Client: My target is the resolvase/invertase-type catalytic domain of Escherichia coli protein uvp1: MIIGYARKSTHLQDVTHQVDELTKAGCEQIYHEQISRGGSKRAKNGAPELENCLKALREGDTLVVWALDRLGGSLSQVITLLDDLKKRGITFIAIKDRIDTSAPVIGEIYTHLMAIFSNFERNRNIERTRSGLAAARARG

My starting antibody Fv is: VH: QVQLVQSGAEVKKPGASVKVSCKAFGYTITQGSIHWVRQAPGQGLEWVGWINPAFGLAKYAQKFQGRVTMTRDTSISTAYMELSRLRSDDTAVYYCARIEPGQKLRAFAVWGQGTMVTVSS VL: DIQMTQSPSSVSASVGDRVTIACRASQDIDDDLNWYQQRPGKAPQLLIYAADNLQSGVPSRFSGSGSGTDFTLTINSLQPEDFATYYCQQDEYFPTTFGGGTKLEIK

Co-folded model of the target and the binder:
Amino acid sequence: MIIGYARKSTHLQDVTHQVDELTKAGCEQIYHEQISRGGSKRAKNGAPELENCLKALREGDTLVVWALDRLGGSLSQVITLLDDLKKRGITFIAIKDRIDTSAPVIGEIYTHLMAIFSNFERNRNIERTRSGLAAARARG
Amino acid sequence: QVQLVQSGAEVKKPGASVKVSCKAFGYTITQGSIHWVRQAPGQGLEWVGWINPAFGLAKYAQKFQGRVTMTRDTSISTAYMELSRLRSDDTAVYYCARIEPGQKLRAFAVWGQGTMVTVSS
Amino acid sequence: DIQMTQSPSSVSASVGDRVTIACRASQDIDDDLNWYQQRPGKAPQLLIYAADNLQSGVPSRFSGSGSGTDFTLTINSLQPEDFATYYCQQDEYFPTTFGGGTKLEIK
């Protein structure tokens, strides 16, 4: 089975767009974090739909996400997850980041992960700088 | 109307290979997995493996490892199963099947009509 | 691999009868059991998924029950078109496996 996971990002991307891309990628089930209608996000920490997705996965399945930043967490947490999925016989794909754990050379996967996470830090720094500049301009 | 239409019957000699096609209609073949199941005459159903046509990734039952290859051509919405080093006990009807997307089930909701492969000396 | 054992291997019954077909898994598969009908010369068709859920378009005279290792398919008020072979399938463990089938013949 091909199972997709979607989660709202800090880049204000719509979960609907991710669901569309995951559907195009052949996902037969898609788990996505619910957008709170009553503001209950502060009462529900973490990623409960990711937990449900990981529980639904079985040996032989493929897990697909749009990008690694939809999973959240650090590089070490992502590597731990990918190692666990590989031990379980589950293929992982991140479409935008071009990660595919069915590839025969694990070192190339880790090299791609390092480059991807370096870009995450750069983009976060750019966003913080832009927010700071916007706030300074509004005061000045 | 989702349909899977398979290639015609084949007669092969032991040691040869066979390639069965499965063409998808009513949807884009990359929008779900394609599974292959066979049935020997008068016998039950046996799962062979599956392909993810979006990425070309396949997994096989251990019994068929090393003899089966599943591929696809997305430009013509077609999946393929190739079985090599044929033996007489590979004589069977070969079906392609798919899971219905959007439901939390793994059952095969749509089946091709089947392709009879006869292996005889 | 999970072995699926169906019983009986064949049954003869009359139109209007109630028929029950059994399927046993070699280990606990929760409710991850599906039932298929295969008419002679045709591809299998999904009847029931997840032990007791009727597939769209399947007549209500078909029902499924069970969990764990023991499952049944029941056909109430047997019709002439129900003459077929019935297969169970587990999808809890890789690889998915099928029962040996039960051939239903109508007298």

How does it sit?

Consultant: All structures and binding outcomes here are computed predictions, not experimental findings. Numbering is sequential along each chain; antibody residues carry VH or VL, and unprefixed residues are the target's.

VH Trp50, VH Asn52 and VH Phe55 cover a hydrophobic patch comprising Ile2, Ala25 and Ile93. VH Ser33 hydrogen-bonds to Glu28, while VH Arg106 forms a salt bridge with Asp61. VL Asp32 and VL Glu92 both pair with Arg58. This design is our template until a mutant outranks it.

Client: VH Phe55 rests against Ala25 and Ile93; VH Lys59 touches Gly60 and hydrogen-bonds to Gly89's backbone. Is VH Phe55Tyr/Lys59Leu worse than the template?

Consultant: Yes, it is predicted to be worse. Both replacements keep their packing, but leucine cannot make the hydrogen bond, which may explain the loss.

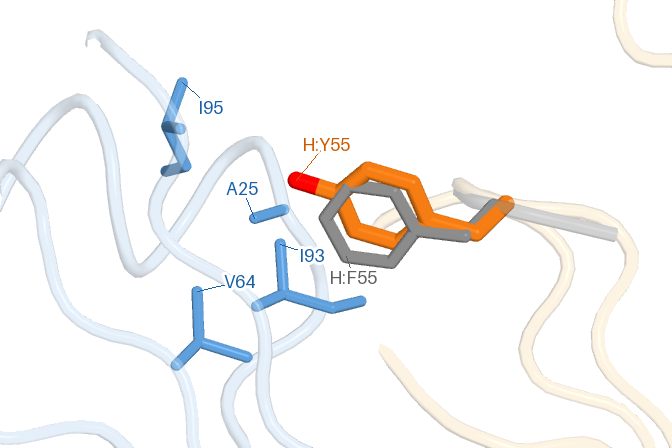
VH Phe55Tyr beside Ala25, Val64, Ile93 and Ile95, with the old side chain gray, the new orange and target residues blue. These views use one predicted model apiece and draw its polar contacts as dashes; the text goes by what most predictions agree on, which may be fewer bonds.

Client: Besides pairing with Asp61, VH Arg106 contacts Met1, Ala56 and Arg58. Is VH Phe55Val/Arg106Ile a gain, a loss or neutral?

Consultant: A large predicted loss, with no reliable binding pose. Removing an aromatic contact and a salt bridge together probably costs too much.

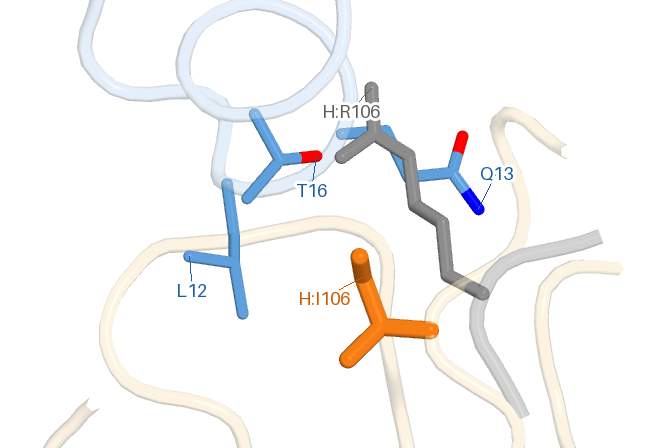
VH Arg106Ile, with the old binder overlaid on the new pose, near Leu12, Gln13 and Thr16.

Client: VH Asn52 touches Ile2; VH Gln103 grazes Glu28 and Gln29. Would VH Asn52Trp/Gln103His give me a better binder?

Consultant: Yes, slightly better in the prediction, and it becomes the template. Tryptophan spans Ile2, Ala25, Thr62, Val64 and Ile93 and hydrogen-bonds to Ala25's backbone, while histidine makes no stable contact. Fuller coverage of the patch plausibly helps, though neither mutation is isolated.

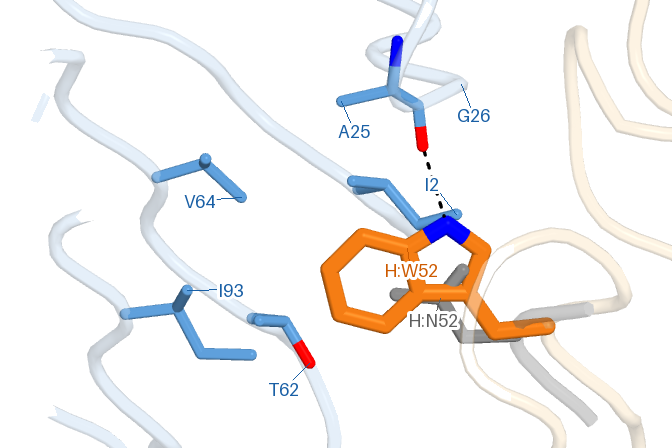
VH Asn52Trp among Ile2, Ala25, Thr62, Val64 and Ile93.

Client: VH Trp50 lies against Ile2; VL Glu92 pairs with Arg58. What's the outcome of VH Trp50Gln/VL Glu92Tyr?

Consultant: A predicted improvement, making this the template. Glutamine only brushes Met1 and Gly60, and tyrosine leans on Arg58 without the salt bridge, so the contacts don't readily explain the gain.

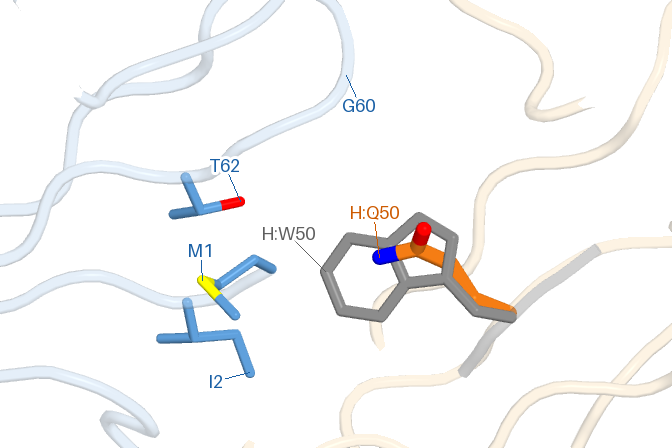
VH Trp50Gln near Met1, Ile2, Gly60 and Thr62.

Client: VH Trp52 covers the patch, VH Arg106 and VL Asp32 make their salt bridges, and VL Phe94 touches Glu59 and Gly60. Is VH Trp52Ala/Arg106Ile/VL Asp32Trp/Phe94Asn worse?

Consultant: Yes, far worse as modelled, with no dependable placement. Stripping two rings and two charges likely removes too many anchors.

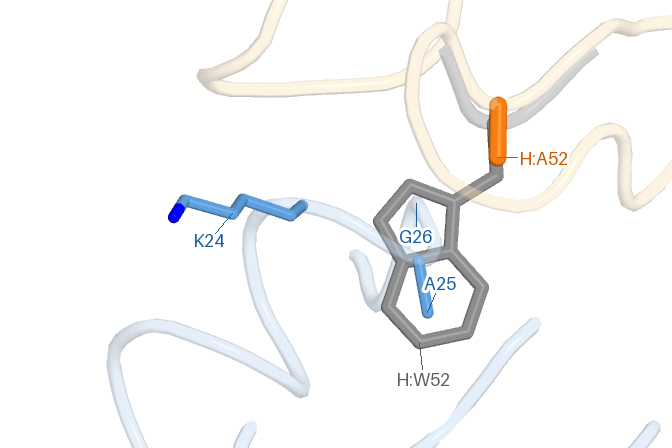
VH Trp52Ala, with the old binder overlaid on the new pose, near Lys24, Ala25 and Gly26.

Client: VH Lys104 only skims Gln29. How would you label VH Trp52Tyr/Lys104Gly, which also swaps the ring on the patch?

Consultant: Neutral in the prediction, so the template stays. Tyrosine reproduces tryptophan's packing and Ala25 hydrogen bond, suggesting either ring serves. Glycine's backbone bonds to Gln29.

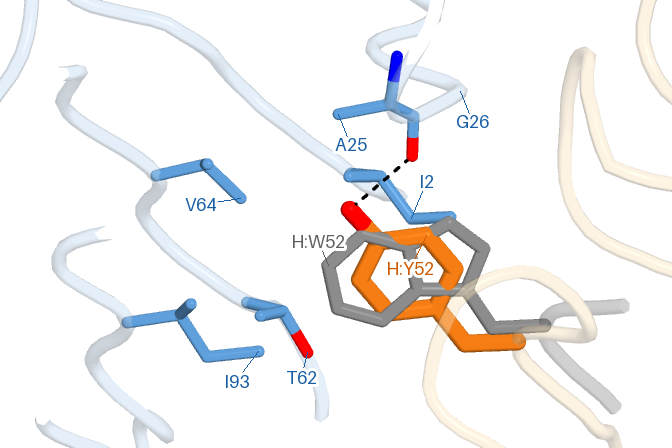
VH Trp52Tyr among Ile2, Ala25, Thr62, Val64 and Ile93.

Client: VH Gln31 grazes Thr23, Lys24 and Gly26, VH Gln50 brushes Met1 and Gly60, and VL Tyr92 touches Arg58. Would VH Gln31Asp/Gln50Trp/Trp52Leu/VL Tyr92Arg bind better?

Consultant: No, it is expected to bind worse. Aspartate stays peripheral, tryptophan meets Met1, and arginine sits near the similarly charged Arg58. Leucine reaches only Ile2 and Thr62 and lacks the Ala25 bond, a plausible contributor.

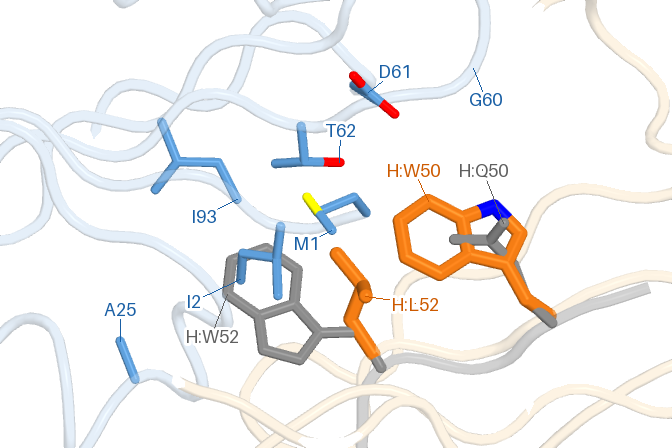
VH Trp52Leu/Gln50Trp near Met1, Ile2, Ala25, Gly60 and Thr62.

Client: VH Gly32 lightly touches Ile2, Gly26 and Glu28. What happens with VH Gly32Leu/Trp52Met/VL Tyr92Leu/Phe94Lys, which also replaces the rings on the patch, Arg58 and Glu59?

Consultant: A large predicted reduction, without a trustworthy pose. Crowding where glycine sat, or losing three aromatics, could be responsible.

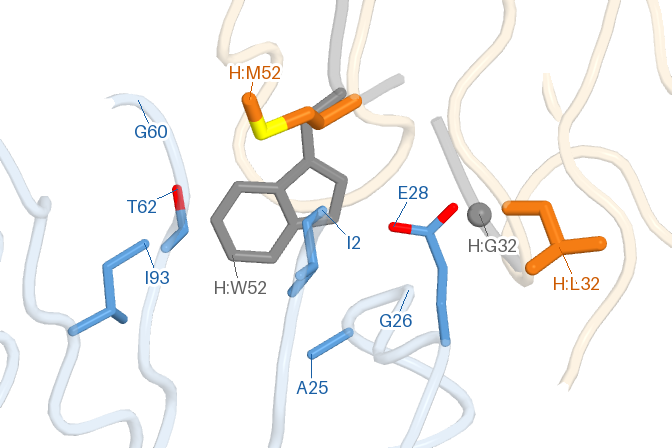
VH Trp52Met/Gly32Leu near Ile2, Ala25, Gly26 and Glu28.

Client: VH His103 has no steady partner, unlike VH Trp52 on the patch. Is VH Trp52Tyr/His103Thr worse?

Consultant: No, it is predicted to be equivalent, and isn't carried forward. Tyrosine keeps broad packing and the Ala25 bond, which seems sufficient; threonine merely grazes Gln29.

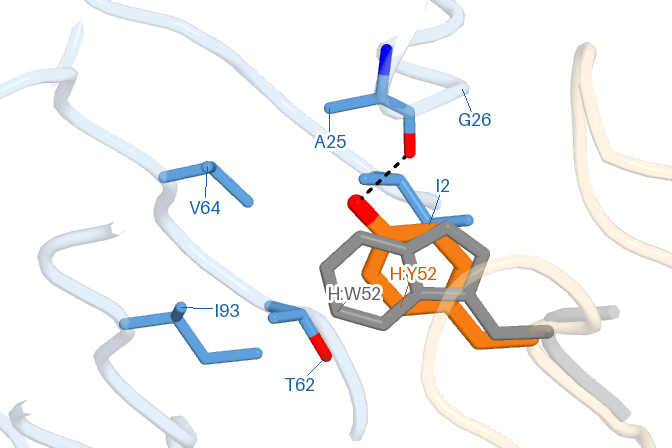
VH Trp52Tyr beside Ile2, Ala25, Gly26, Thr62 and Val64.

Client: VL Tyr92 rests on Arg58. Is VH His103Thr/VL Tyr92Arg a gain, a loss or neutral?

Consultant: Neutral as modelled. Threonine again grazes Gln29, and arginine brings positive charge near Arg58. Perhaps VL Asp32 offsets the repulsion.

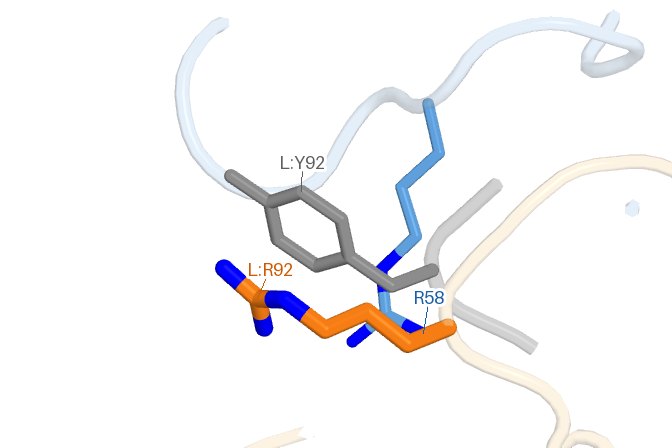
VL Tyr92Arg beside Arg58.

Client: VH Leu105 skims Met1 and Gln29. Would ordering VH Leu105Gln/VL Tyr92Arg get me a better binder?

Consultant: No, an equivalent one by prediction, so the template stands. Glutamine makes the same faint contacts, and arginine near Arg58 again appears tolerated.

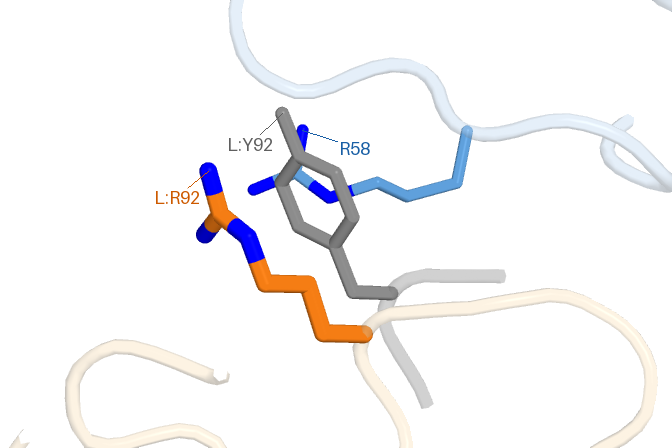
VL Tyr92Arg with the target's Arg58.

Client: In this template, VH Lys59 hydrogen-bonds to Thr91 and the backbones of Gly60 and Asp61. What's the outcome of VH Gln50Gly/Lys59Asn/Leu105Asn/VL Tyr92Thr?

Consultant: A large computed reduction. The shorter VH Asn59 keeps only the Gly60 bond, VH Gly50 has no stable contact, VH Asn105 stays marginal, and VL Thr92 hardly reaches Arg58. The losses along this target loop probably add up.

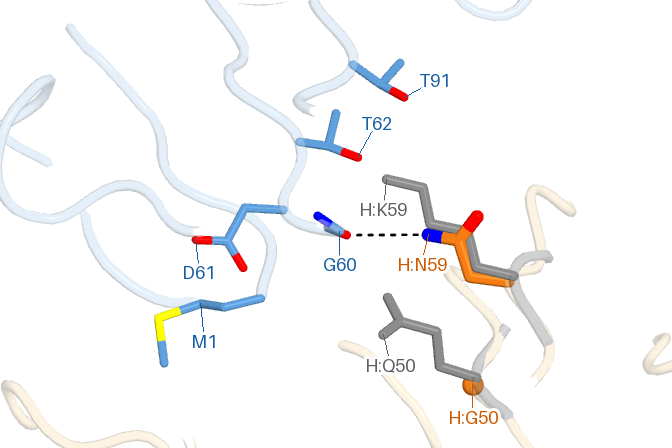
VH Lys59Asn/Gln50Gly near Met1, Gly60, Asp61 and Thr91.

Client: VH Gln31 and VH Gln50 touch only lightly, while VH Trp52 covers the patch and VL Tyr92 meets Arg58. Is VH Gln31Glu/Gln50Trp/Trp52Tyr/VL Tyr92Arg worse?

Consultant: No, it is predicted to be better and becomes the template. VH Trp50 lies against Ile2 and hydrogen-bonds to Gly60's backbone, while VH Tyr52 keeps the patch contacts and Ala25 bond. Glutamate stays peripheral, and arginine neighbors Arg58. The two rings may fit well together, though no single mutation can take the credit.

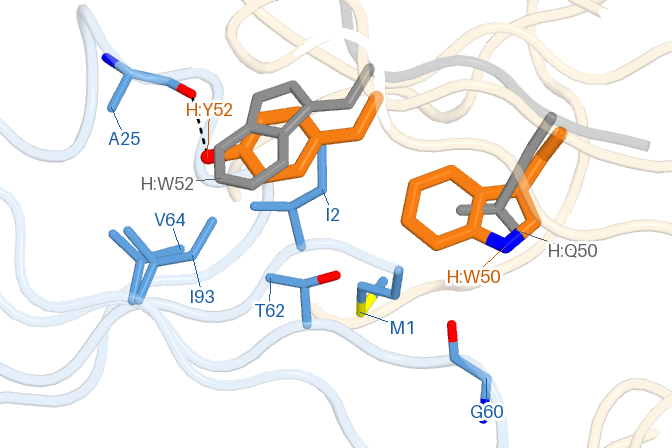
VH Trp52Tyr/Gln50Trp among Ile2, Ala25, Gly60, Thr62 and Ile93.

Client: VH Pro101 brushes Glu28, and VH Lys104 now lies against Gln29. How would you label VH Pro101Leu/Lys104Gly?

Consultant: A predicted loss. Leucine packs against Glu28 and glycine's backbone bonds to Gln29, so contacts offer little explanation. Removing proline and adding glycine may loosen the antibody loop.

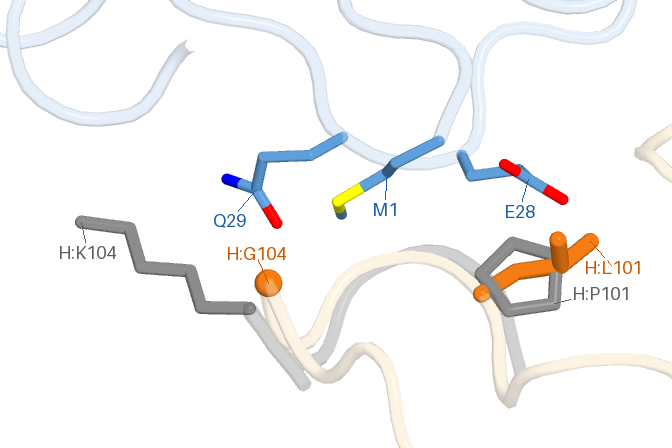
VH Lys104Gly/Pro101Leu near Met1, Glu28 and Gln29.

Client: VH Tyr52 bonds to Ala25, VH Lys104 touches Gln29, VH Leu105 grazes Met1, and VL Asp30 has no consistent contact. Would VH Tyr52Phe/Lys104Gly/Leu105Asp/VL Asp30Ser bind better?

Consultant: No, worse as modelled. Phenylalanine keeps the packing but, lacking a hydroxyl, loses the Ala25 bond. That may matter, although the other replacements, which make little or no contact, could contribute.

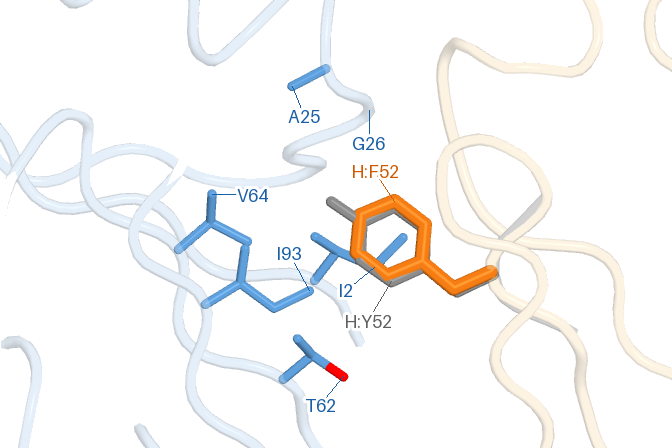
VH Tyr52Phe among Ile2, Ala25, Thr62, Val64 and Ile93.

Client: VH Glu31 skims Thr23 and Gly26, while VH Tyr52 spans the patch. What does VH Glu31Asp/Tyr52His do?

Consultant: It greatly reduces predicted binding. Aspartate settles against Gly26. Histidine keeps Ile2 but shifts to Gly26 and Glu28, bonding to Gly26's backbone. The smaller, more polar ring probably covers the patch poorly.

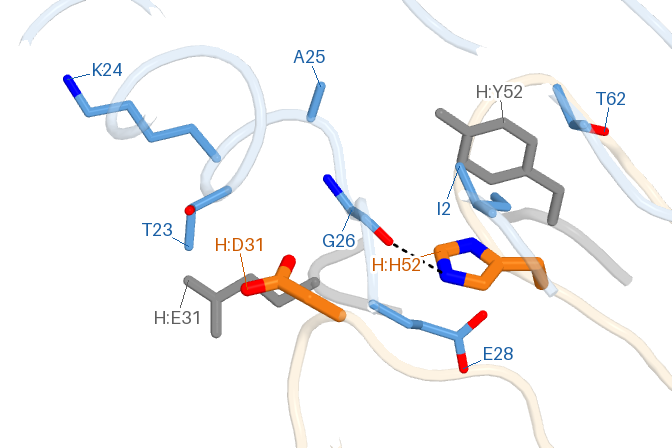
VH Tyr52His/Glu31Asp near Ile2, Thr23, Ala25, Gly26 and Glu28.

Client: VH Ser33 touches Ile2 and bonds to Glu28 through both side chain and backbone. Is VH Glu31Asn/Ser33Asn worse?

Consultant: Yes, far worse by prediction. VH Asn31 stays peripheral, but VH Asn33 loses the side-chain bond, VH Trp50 loses its Ile2 packing, and VH Tyr52 its Ala25 packing. A residue larger than serine may disturb both rings.

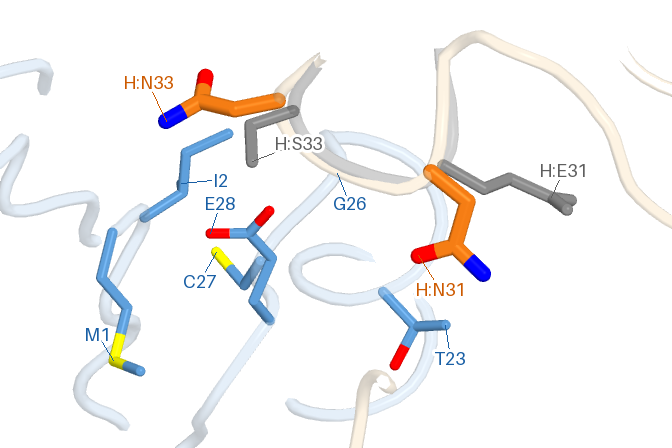
VH Ser33Asn/Glu31Asn near Ile2, Thr23, Gly26 and Glu28.

Client: VH Glu31, VH Pro101 and VH His103 brush Gly26, Glu28 and Gln29 respectively; VH Arg106 pairs with Asp61. Is VH Glu31Ser/Pro101Arg/His103Thr/Arg106Met a gain, a loss or neutral?

Consultant: A large predicted loss, with no reliable pose. Every mutant lacking VH Arg106 fares this way, suggesting its salt bridge matters, though it never changes alone.

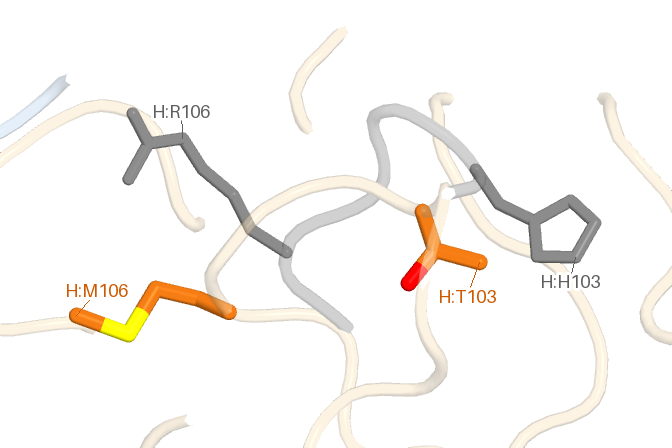
VH Arg106Met/His103Thr, with the old binder overlaid on the new pose and no target residue close enough to draw.

Client: Which design ranks highest overall?

Consultant: The current template, predicted to bind far better than the start, with a confidently modelled interface. Its net changes are VH Gln31Glu/Asn52Tyr/Gln103His/VL Glu92Arg: VH: QVQLVQSGAEVKKPGASVKVSCKAFGYTITEGSIHWVRQAPGQGLEWVGWIYPAFGLAKYAQKFQGRVTMTRDTSISTAYMELSRLRSDDTAVYYCARIEPGHKLRAFAVWGQGTMVTVSS VL: DIQMTQSPSSVSASVGDRVTIACRASQDIDDDLNWYQQRPGKAPQLLIYAADNLQSGVPSRFSGSGSGTDFTLTINSLQPEDFATYYCQQDRYFPTTFGGGTKLEIK

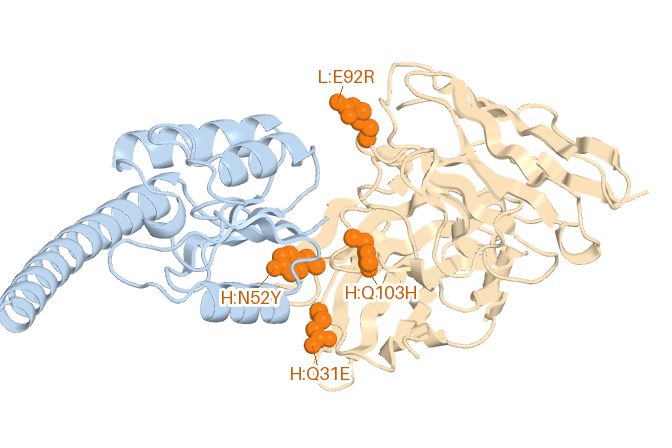
The whole final complex, with the target pale blue, the binder pale orange and side chains differing from the start as orange spheres.

Client: So what does this target want from a binder?

Consultant: The predictions favor a large aromatic at VH 52 that covers the Ile2 patch and donates a hydrogen bond to Ala25's backbone. Tyrosine or tryptophan serves, and the top design pairs tyrosine with VH Trp50. Around that core, they favor small VH Ser33 for Glu28, long VH Lys59 for hydrogen bonds around Gly60 and Thr91, and VH Arg106 for Asp61. Every template also keeps acidic VL Asp32 on Arg58 and aromatic VL Phe94 on Glu59 and Gly60.

VH 103 looks tolerant, and VL 92 accepts tyrosine or arginine. The predictions disfavor small or aliphatic residues or histidine at VH 52, extra bulk at VH 32 or 33, and replacing VH Lys59, VH Pro101 or VH Arg106. Because the mutations come in groups, each preference remains an inference.